Mutating a nanobody against an amino acid-binding ACT domain protein

The target is an amino acid-binding ACT domain protein, possibly one domain of a longer chain: MFVKQISVFLENKPGKLSQVTDILEKNDIDISAISIADTTEFGILRMIVNKPEEAVAAIKAEKFPVSTTEVLAVEVADKPGGLNLALQTLNEAGVSIEYLYSFIKRNGKRALILFRVEDPEKAVEVLQSAGIKLYTTEEINSL

The starting binder is a 113-residue nanobody: DVQLVESGGGLVQPGGSLRLSCAASESIAGIGLLAWYRQGPGEQRELVAVISNDGIPLYADSVKGRFTISRDNAKNMVYLLMSNLRPEDTAVYYCNRIFYPPWGQGTQVTVSS

Co-folded model of the target and the binder:
């Protein structure tokens, strides 16, 4: 139902992002989705990886603040209006979206969007009731 | 849902020190990242410092070397030790998880000569 996202806080200094991706490479960890949000003082790196527990341990060992967050992996049609059905469904149910980002790979005419929402249990309920497919971590890893 | 209540603000002269406290309504041991934010008059709320559950901190450049974030998981407390305070540190200070409303009332820090 939920997918584990890794959140890493980075100083806004050259090379910090590549240090994290180097850690993942050295540990043979694959990145399925990645997004960075910059604030004035920090970068916030969000990732979906195939080995989240190993990734957290390796990143902590290098003294980066890191934690996990549960997000939804939502399948949408890869065409105009495809994302809008999911957005409308959540909006009509009063579920606030904190952020979203796309999966790196596409699979035909379907796209996978990662959603962070304020009420995840309600979001799952209303999305599934609308016939929208949600992916598990195992299903993501088999893509 | 964990509630976080800030305290310890006050009026202080430039160069002074304050220690802010944040009391959690339930265990914080499982909360991976906790942070202090601040919002000055007419400004947007900004992150000041973050700390992981195993004590790894990161600071905004504007406070680095002057502020120290800490957490006591056994007491369910987060702290911000502020030293060498400047007038530009005047703000309402908030303690929260990352990206999780709602916000508490905060605690006012006023640095004035």
């Amino acid at each position: 139902m939920f997918v584990k996202q890794i959140s890493v806080f980075l100083e806004n200094k050259p090379g910090k992002l590549s240090q994290v991706t180097d850690i993942l490479e050295k540990n043979d960890i694959d990145i399925s989705a990645i997004s960075i949000a910059d604030t004035t003082e920090f970068g916030i790196l969000r990732m979906i990886v195939n080995k989240p527990e190993e990734a957290v341990a390796a990143i902590k060992a290098e003294k980066f603040p890191v934690s996990t967050t549960e997000v939804l992996a939502v399948e949408v049609a890869d065409k105009p209006g495809g994302l809008n059905l999911a957005l409308q469904t959540l909006n009509e149910a009063g579920v606030s979206i904190e952020y979203l980002y796309s999966f790196i790979k596409r699979n035909g005419k379907r796209a996978l969007i990662l959603f962070r929402v304020e009420d995840p249990e309600k979001a799952v309920e209303v999305l599934q009731s609308a016939g929208i497919k949600l992916y598990t971590t195992e299903e993501i890893n088999s893509l | 849902d964990v509630q976080l209540v800030e305290s310890g603000g006050g009026l202080v002269q430039p160069g002074g020190s304050l220690r802010l406290s944040c009391a959690a309504s339930e265990s914080i041991a499982g909360i991976g990242l906790l942070a202090w934010y601040r919002q000055g008059p007419g400004e947007q709320r900004e992150l000041v410092a973050v700390i992981s559950n195993d004590g790894i901190p990161l600071y905004a450049d504007s406070v680095k070397g002057r502020f120290t974030i800490s957490r006591d998981n056994a007491k369910n407390m987060v702290y911000l030790l502020m030293s060498n305070l400047r007038p530009e540190d005047t703000a309402v200070y908030y303690c929260n998880r990352i990206f999780y409303p709602p916000w508490g009332q905060g605690t006012q820090v006023t640095v004035s000569s």

All structures and binding effects described here are computed, and none has been measured. Residues are numbered sequentially along each chain, not by an antibody scheme.

The nanobody sits against a set of target strands and nearby loops. Its Leu33 (CDR1), Leu47 (framework), Val50 and Leu58 (CDR2), and Ile98 (CDR3) gather around the target's Phe9. CDR2 also reaches target Lys60, Lys63 and Pro65, while CDR3 meets target Ile44, Arg46 and Glu98. The framework touches target Glu41 and Phe42 and forms a salt bridge with target Glu11. Each mutant is built on the current lead, the best design so far, and compared with it.

1. S52G+Y100L. Binder Ser52 in CDR2 grazes target Pro65 and Val66, and binder Tyr100 in CDR3 rests on target Glu98. The mutant underperforms in silico, and the starting design remains the lead. No reliable pose emerges, so there are no new contacts to read. Glycine may loosen CDR2, or leucine may be a poor substitute for the ring, but the two effects cannot be separated.

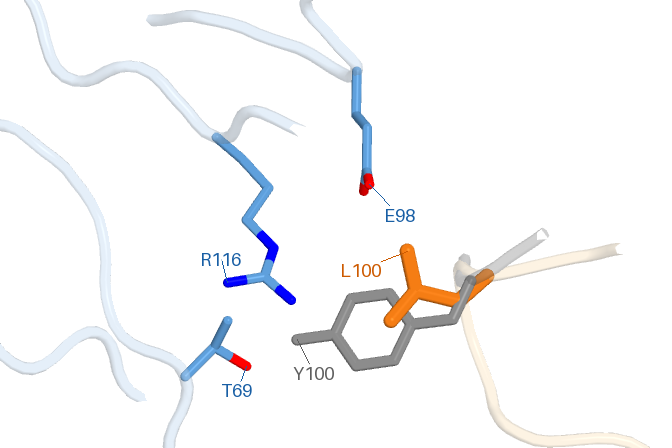
Y100L near target Thr69, Glu98 and Arg116, with the old side chain gray, the new one orange and target residues blue. Each close-up shows one of several predicted models, with close polar atoms joined by dashes; only those that persist from model to model count as bonds in the text.

2. F99Q+Y100F. Both positions are in CDR3, where Phe99 lies against target Ile44 and Arg46 and Tyr100 against target Glu98. The pair is computed to be neutral and is not kept. The new Gln99 only brushes target Glu98, while the new Phe100 contacts target Glu98 and Glu118. Unless the mutations offset each other, neither the ring at 99 nor the hydroxyl at 100 seems essential here.

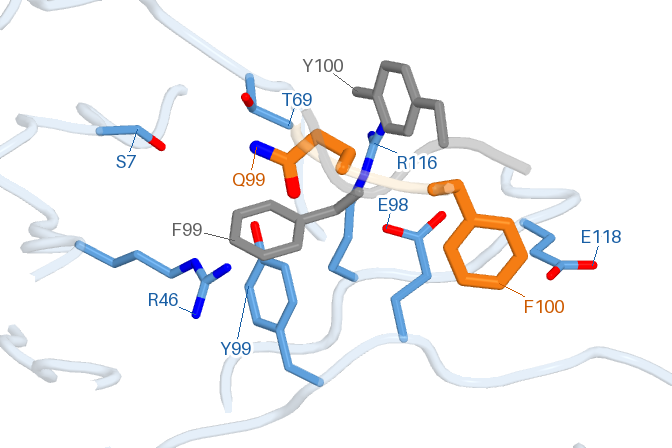
Y100F and F99Q with target residues including Arg46, Glu98, Tyr99 and Glu118.

3. Y59L+F99V. Tyr59 in CDR2 has only a glancing contact with target Phe42, and binder Phe99 leans on target Ile44 and Arg46. In silico, the mutant performs on a par with the current lead, which stays. Leu59 is as peripheral as the tyrosine was, and binder Val99 merely skims target Arg46, Glu98, Tyr99 and Arg116. This again suggests that the original Phe99 contributes little.

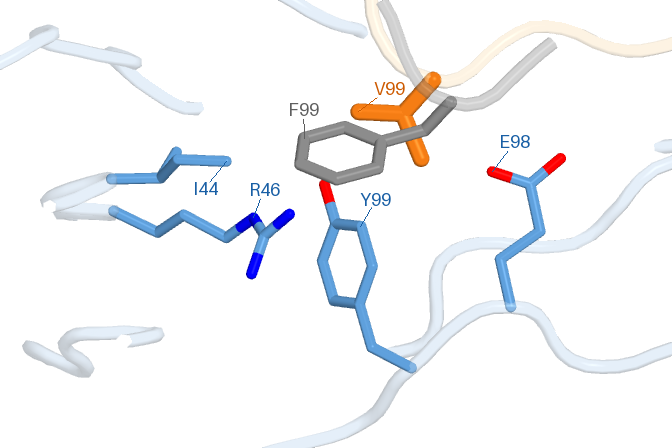
F99V with target Ile44, Arg46, Glu98 and Tyr99.

4. L33F+I98V. Leu33 in CDR1 contacts target Phe9, Pro65, Val66 and Ser67, and Ile98 in CDR3 meets the same Phe9. This mutant outperforms the starting design by a wide margin in silico and becomes the current lead. Phe33 keeps the leucine's partners and adds target Ser7, while Val98 stays on target Phe9. Elsewhere, binder Leu58 reaches target Pro65, and binder Asp61 trades a backbone hydrogen bond to target Glu41 for a salt bridge with target Lys13. A broad ring plausibly covers the surface between target Phe9 and Pro65 more fully, perhaps with room made by the smaller valine, though neither mutation is tested alone.

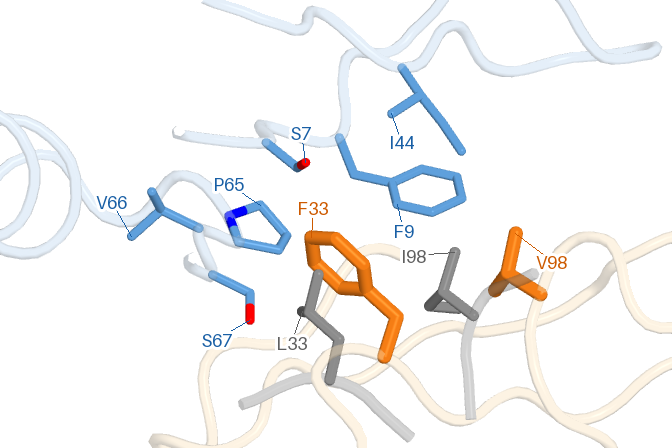
L33F and I98V with target Ser7, Phe9, Ile44, Pro65, Val66 and Ser67.

5. I56F. In the current lead, Ile56 of CDR2 lies along target Lys60, Lys63, Phe64 and Pro65. The computed effect is negligible, so isoleucine stays. Phe56 retains target Lys63, Phe64 and Pro65 but lets go of Lys60. Small shifts follow: binder Tyr37 and Val98 gain target Phe42, for example, while binder Asp54 stops packing against target Lys60. The extra bulk appears to rearrange contacts without a net return.

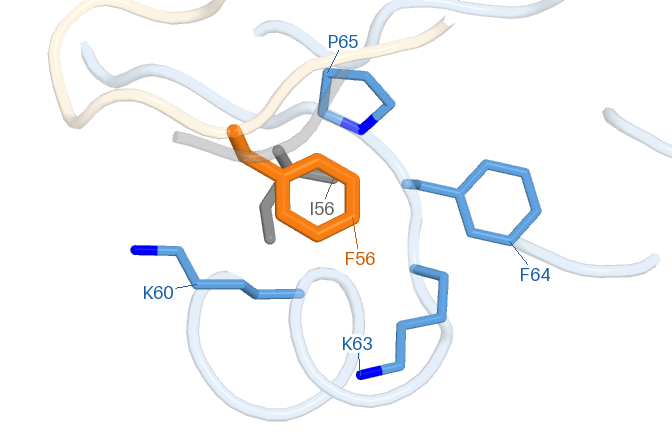
I56F with target Lys60, Lys63, Phe64 and Pro65.

6. F33L+F99Y. Binder Phe33 spans target Ser7, Phe9 and Pro65 through Ser67, and binder Phe99 now touches target Thr39 and Ile44. The combination is computed to be unfavorable and is dropped. Leu33 holds only target Pro65, and binder Tyr99 only target Ile44. The shrunken footprint at 33 supports the idea that the ring matters, although the added hydroxyl at 99 may share the blame.

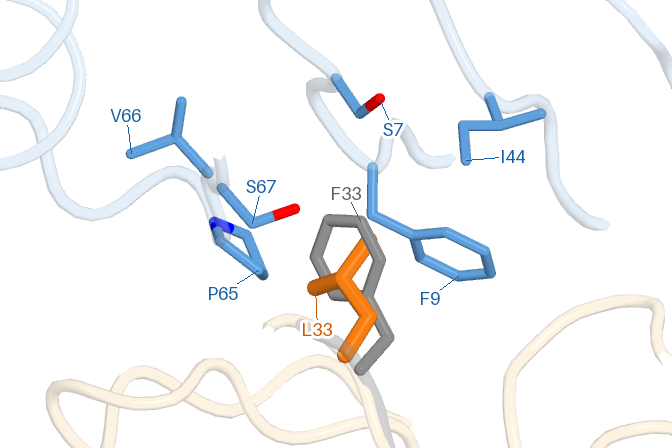
F33L with target Ser7, Phe9, Ile44, Pro65, Val66 and Ser67.

7. S52L+I56F. Both mutations fall in CDR2, where Ser52 sits against target Pro65 and Ile56 covers target Lys60 and Lys63 through Pro65. The mutant underperforms badly in silico, leaving the lead unchanged. Its placement on the target is too uncertain to describe. Because I56F alone is neutral, suspicion falls on Leu52, which may not fit beside target Pro65, either by itself or with a larger neighbor at 56.

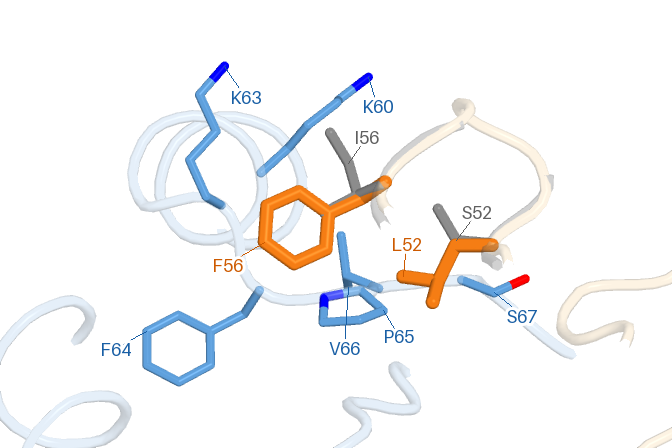
I56F and S52L laid onto the current lead's pose, with target Lys60 and Lys63 through Ser67.

8. F33N+I56W. Binder Phe33 occupies the patch around target Phe9 and Pro65, and binder Ile56 adjoins it along target Lys60 and Lys63 through Pro65. These mutations are computed to be strongly unfavorable, and neither is kept. The model finds no dependable binding position. A small polar amide is probably a poor replacement for a ring on this largely nonpolar patch, but tryptophan could also be too large at 56.

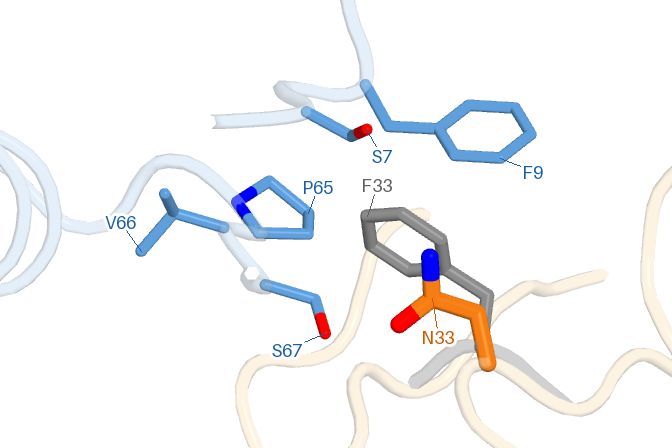
F33N laid onto the current lead's pose, with target Ser7, Phe9, Pro65, Val66 and Ser67.

9. S52L+F99Q. Binder Ser52 contacts target Pro65, and binder Phe99 contacts target Thr39 and Ile44. Against the current lead, this mutant underperforms severely in silico and is set aside. Again there is no trustworthy pose. F99Q was tolerated in mutant 2, albeit in a different background, whereas both mutants carrying Leu52 lose a defined pose. Crowding at 52 is therefore the likelier cause.

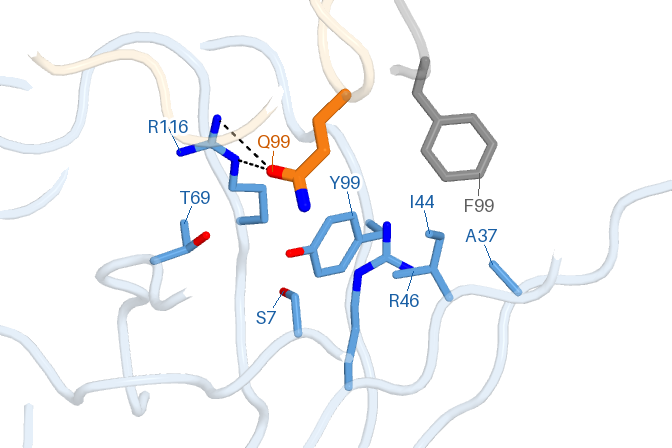
F99Q with target residues including Ala37, Ile44, Arg46 and Tyr99.

10. G32D+I56V. Gly32 in CDR1 makes scant contact with target Ser67, while binder Ile56 rests on target Lys60 and Lys63 through Pro65. The result is computed to be about even, and the lead holds. Asp32 hydrogen-bonds to target Ser7, Ser67 and Thr69, but Val56 keeps only target Lys60 and Pro65. Binder Ser52 gains a hydrogen bond to the backbone of target Val66, and binder Leu58 loses target Leu10 and Phe42. Gains and losses may cancel, or the new hydrogen bonds may only just repay the cost of stripping water from a carboxylate.

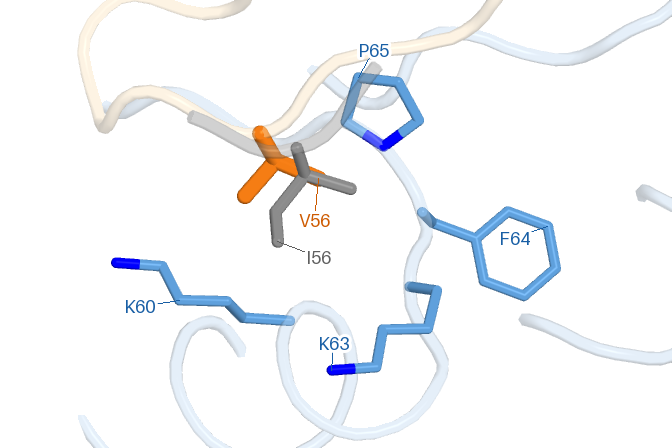
I56V with target Lys60, Lys63, Phe64 and Pro65.

11. G32Y. Binder Gly32, with no side chain, only just reaches target Ser67. Tyrosine here is computed to be unfavorable, so glycine stays. The ring lies across target Ser67, Thr68 and Thr69 without forming a hydrogen bond. Added contact is evidently not enough, perhaps because the ring covers polar groups without giving them partners.

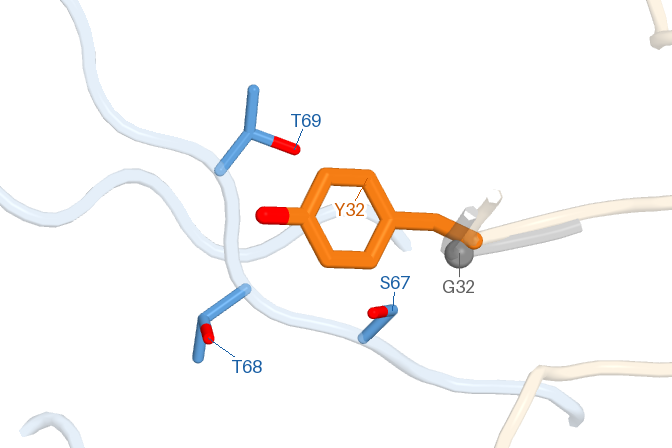
G32Y with target Ser67, Thr68 and Thr69.

12. F33M+D54S. Binder Phe33 presses on target Ser7, Phe9 and Pro65 through Ser67, and Asp54 in CDR2 forms a salt bridge with Lys60 on a target helix. In silico, the mutant underperforms the current lead by far and is discarded. It cannot be placed on the target with confidence. Flexible methionine may not reproduce the ring's flat surface, and serine cannot form the salt bridge. Either loss, or both, could be responsible.

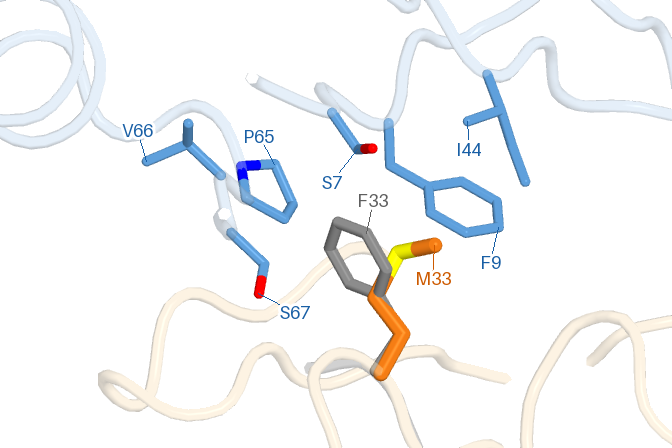
F33M laid onto the current lead's pose, with target Ser7, Phe9, Ile44, Pro65, Val66 and Ser67.

13. G32E. The binder's Gly32 still offers only its faint contact with target Ser67. This mutant outperforms in silico and takes over as the current lead. Glu32 hydrogen-bonds to target Gln5, Ser7, Thr69 and Tyr99, forms a salt bridge with target Arg46, and makes a backbone hydrogen bond to target Ser67. Binder Asn53 also gains a backbone hydrogen bond to that serine. As the only mutation, G32E gets the credit. Glutamate is one methylene longer than aspartate, which probably lets it reach an arginine that Asp32 did not pair with, while satisfying polar groups that tyrosine could not.

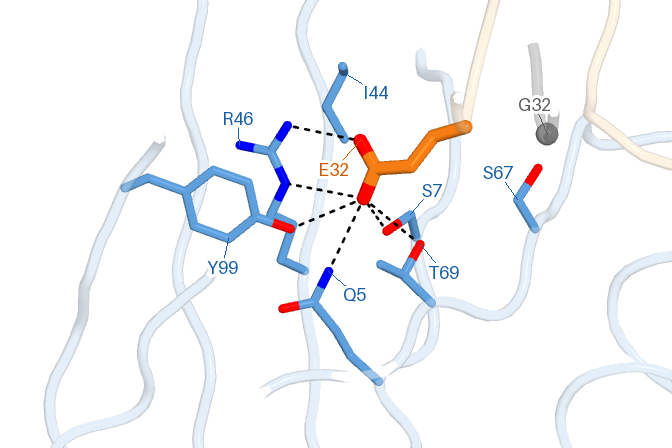
G32E with target Gln5, Ser7, Ile44, Arg46, Ser67, Thr69 and Tyr99.

14. G30V. Gly30 in CDR1 makes a backbone hydrogen bond to target Arg116. Valine is computed to make little difference and is not carried forward. It touches target Thr69 and Arg116 only lightly, and the backbone bond is no longer seen, while binder Asn53 strengthens its contact with target Ser67. The position apparently accepts a side chain, but a short nonpolar one finds little to do.

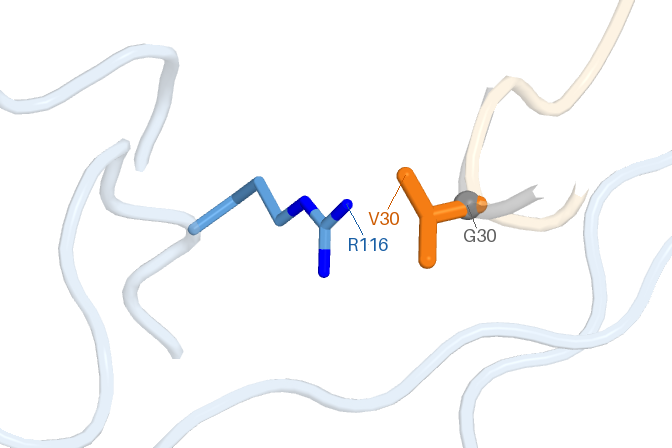
G30V with target Arg116.

15. G30Q+F99L. Binder Gly30 has its backbone bond to target Arg116, and binder Phe99 now lies against target Ala37 through Thr39 and Phe42 through Ile44. The pair is computed to be favorable, and both mutations are kept. Gln30 preserves the bond to target Arg116, packs against target Thr69 and Glu70, and hydrogen-bonds to the Glu70 backbone. Leu99 settles on the nonpolar target residues Ala37, Phe42 and Ile44. Binder Phe33 regains a contact with target Ser67 that it lost in mutant 13, and binder Asp61 loses its salt bridge to target Lys13. The glutamine's polar reach, the leucine's compact fit, or both may explain the gain.

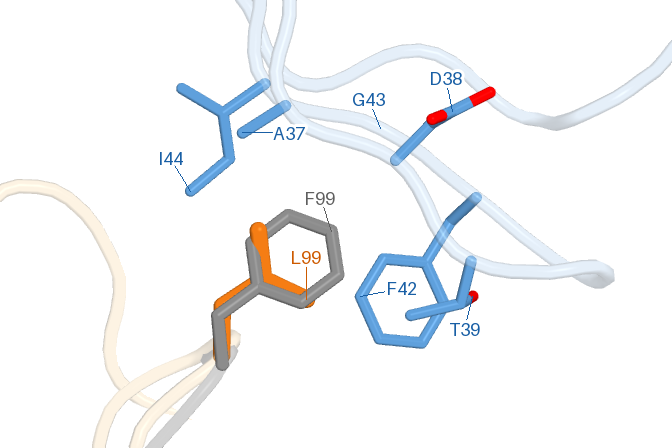
F99L with target Ala37, Asp38, Thr39, Phe42, Gly43 and Ile44.

The best design overall is mutant 15, which carries G30Q+G32E+L33F+I98V+F99L. It far outperforms the starting design in silico, and its interface is predicted with confidence. Its sequence is: DVQLVESGGGLVQPGGSLRLSCAASESIAQIEFLAWYRQGPGEQRELVAVISNDGIPLYADSVKGRFTISRDNAKNMVYLLMSNLRPEDTAVYYCNRVLYPPWGQGTQVTVSS

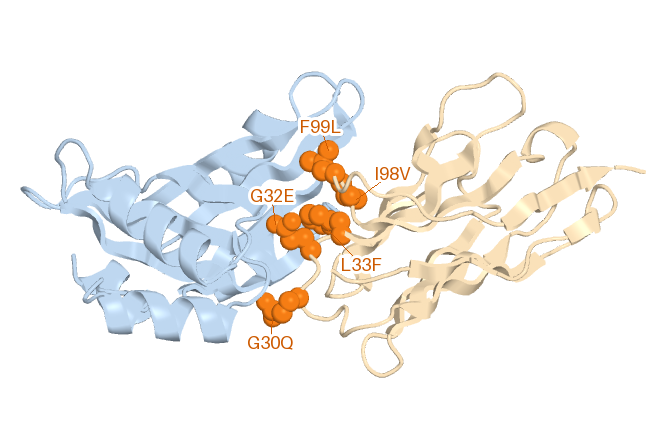
The whole final complex, with the target pale blue, the binder pale orange and the side chains that differ from the start as orange spheres.

For this target, the predictions favor a nonpolar core flanked by well-matched polar groups. The core centers on target Phe9, with Phe42, Ile44 and Pro65 nearby. It is best served by phenylalanine at binder position 33, supported by Leu47, Val50, Val98 and Leu99. Next to it, target Gln5, Ser7, Arg46 and Tyr99 favor a long acidic side chain, glutamate, at binder position 32. Along target Val66 to Glu70, the best model places hydrogen bonds from binder Ser52, Asn53 and Gln30, and it pairs binder Asp54 with target Lys60.

Binder positions 56 and 99 appear to tolerate several side chains. The predictions argue against tyrosine at 32 and, less directly because those mutations always came in pairs, against replacing Phe33 or exchanging Ser52 for leucine or glycine.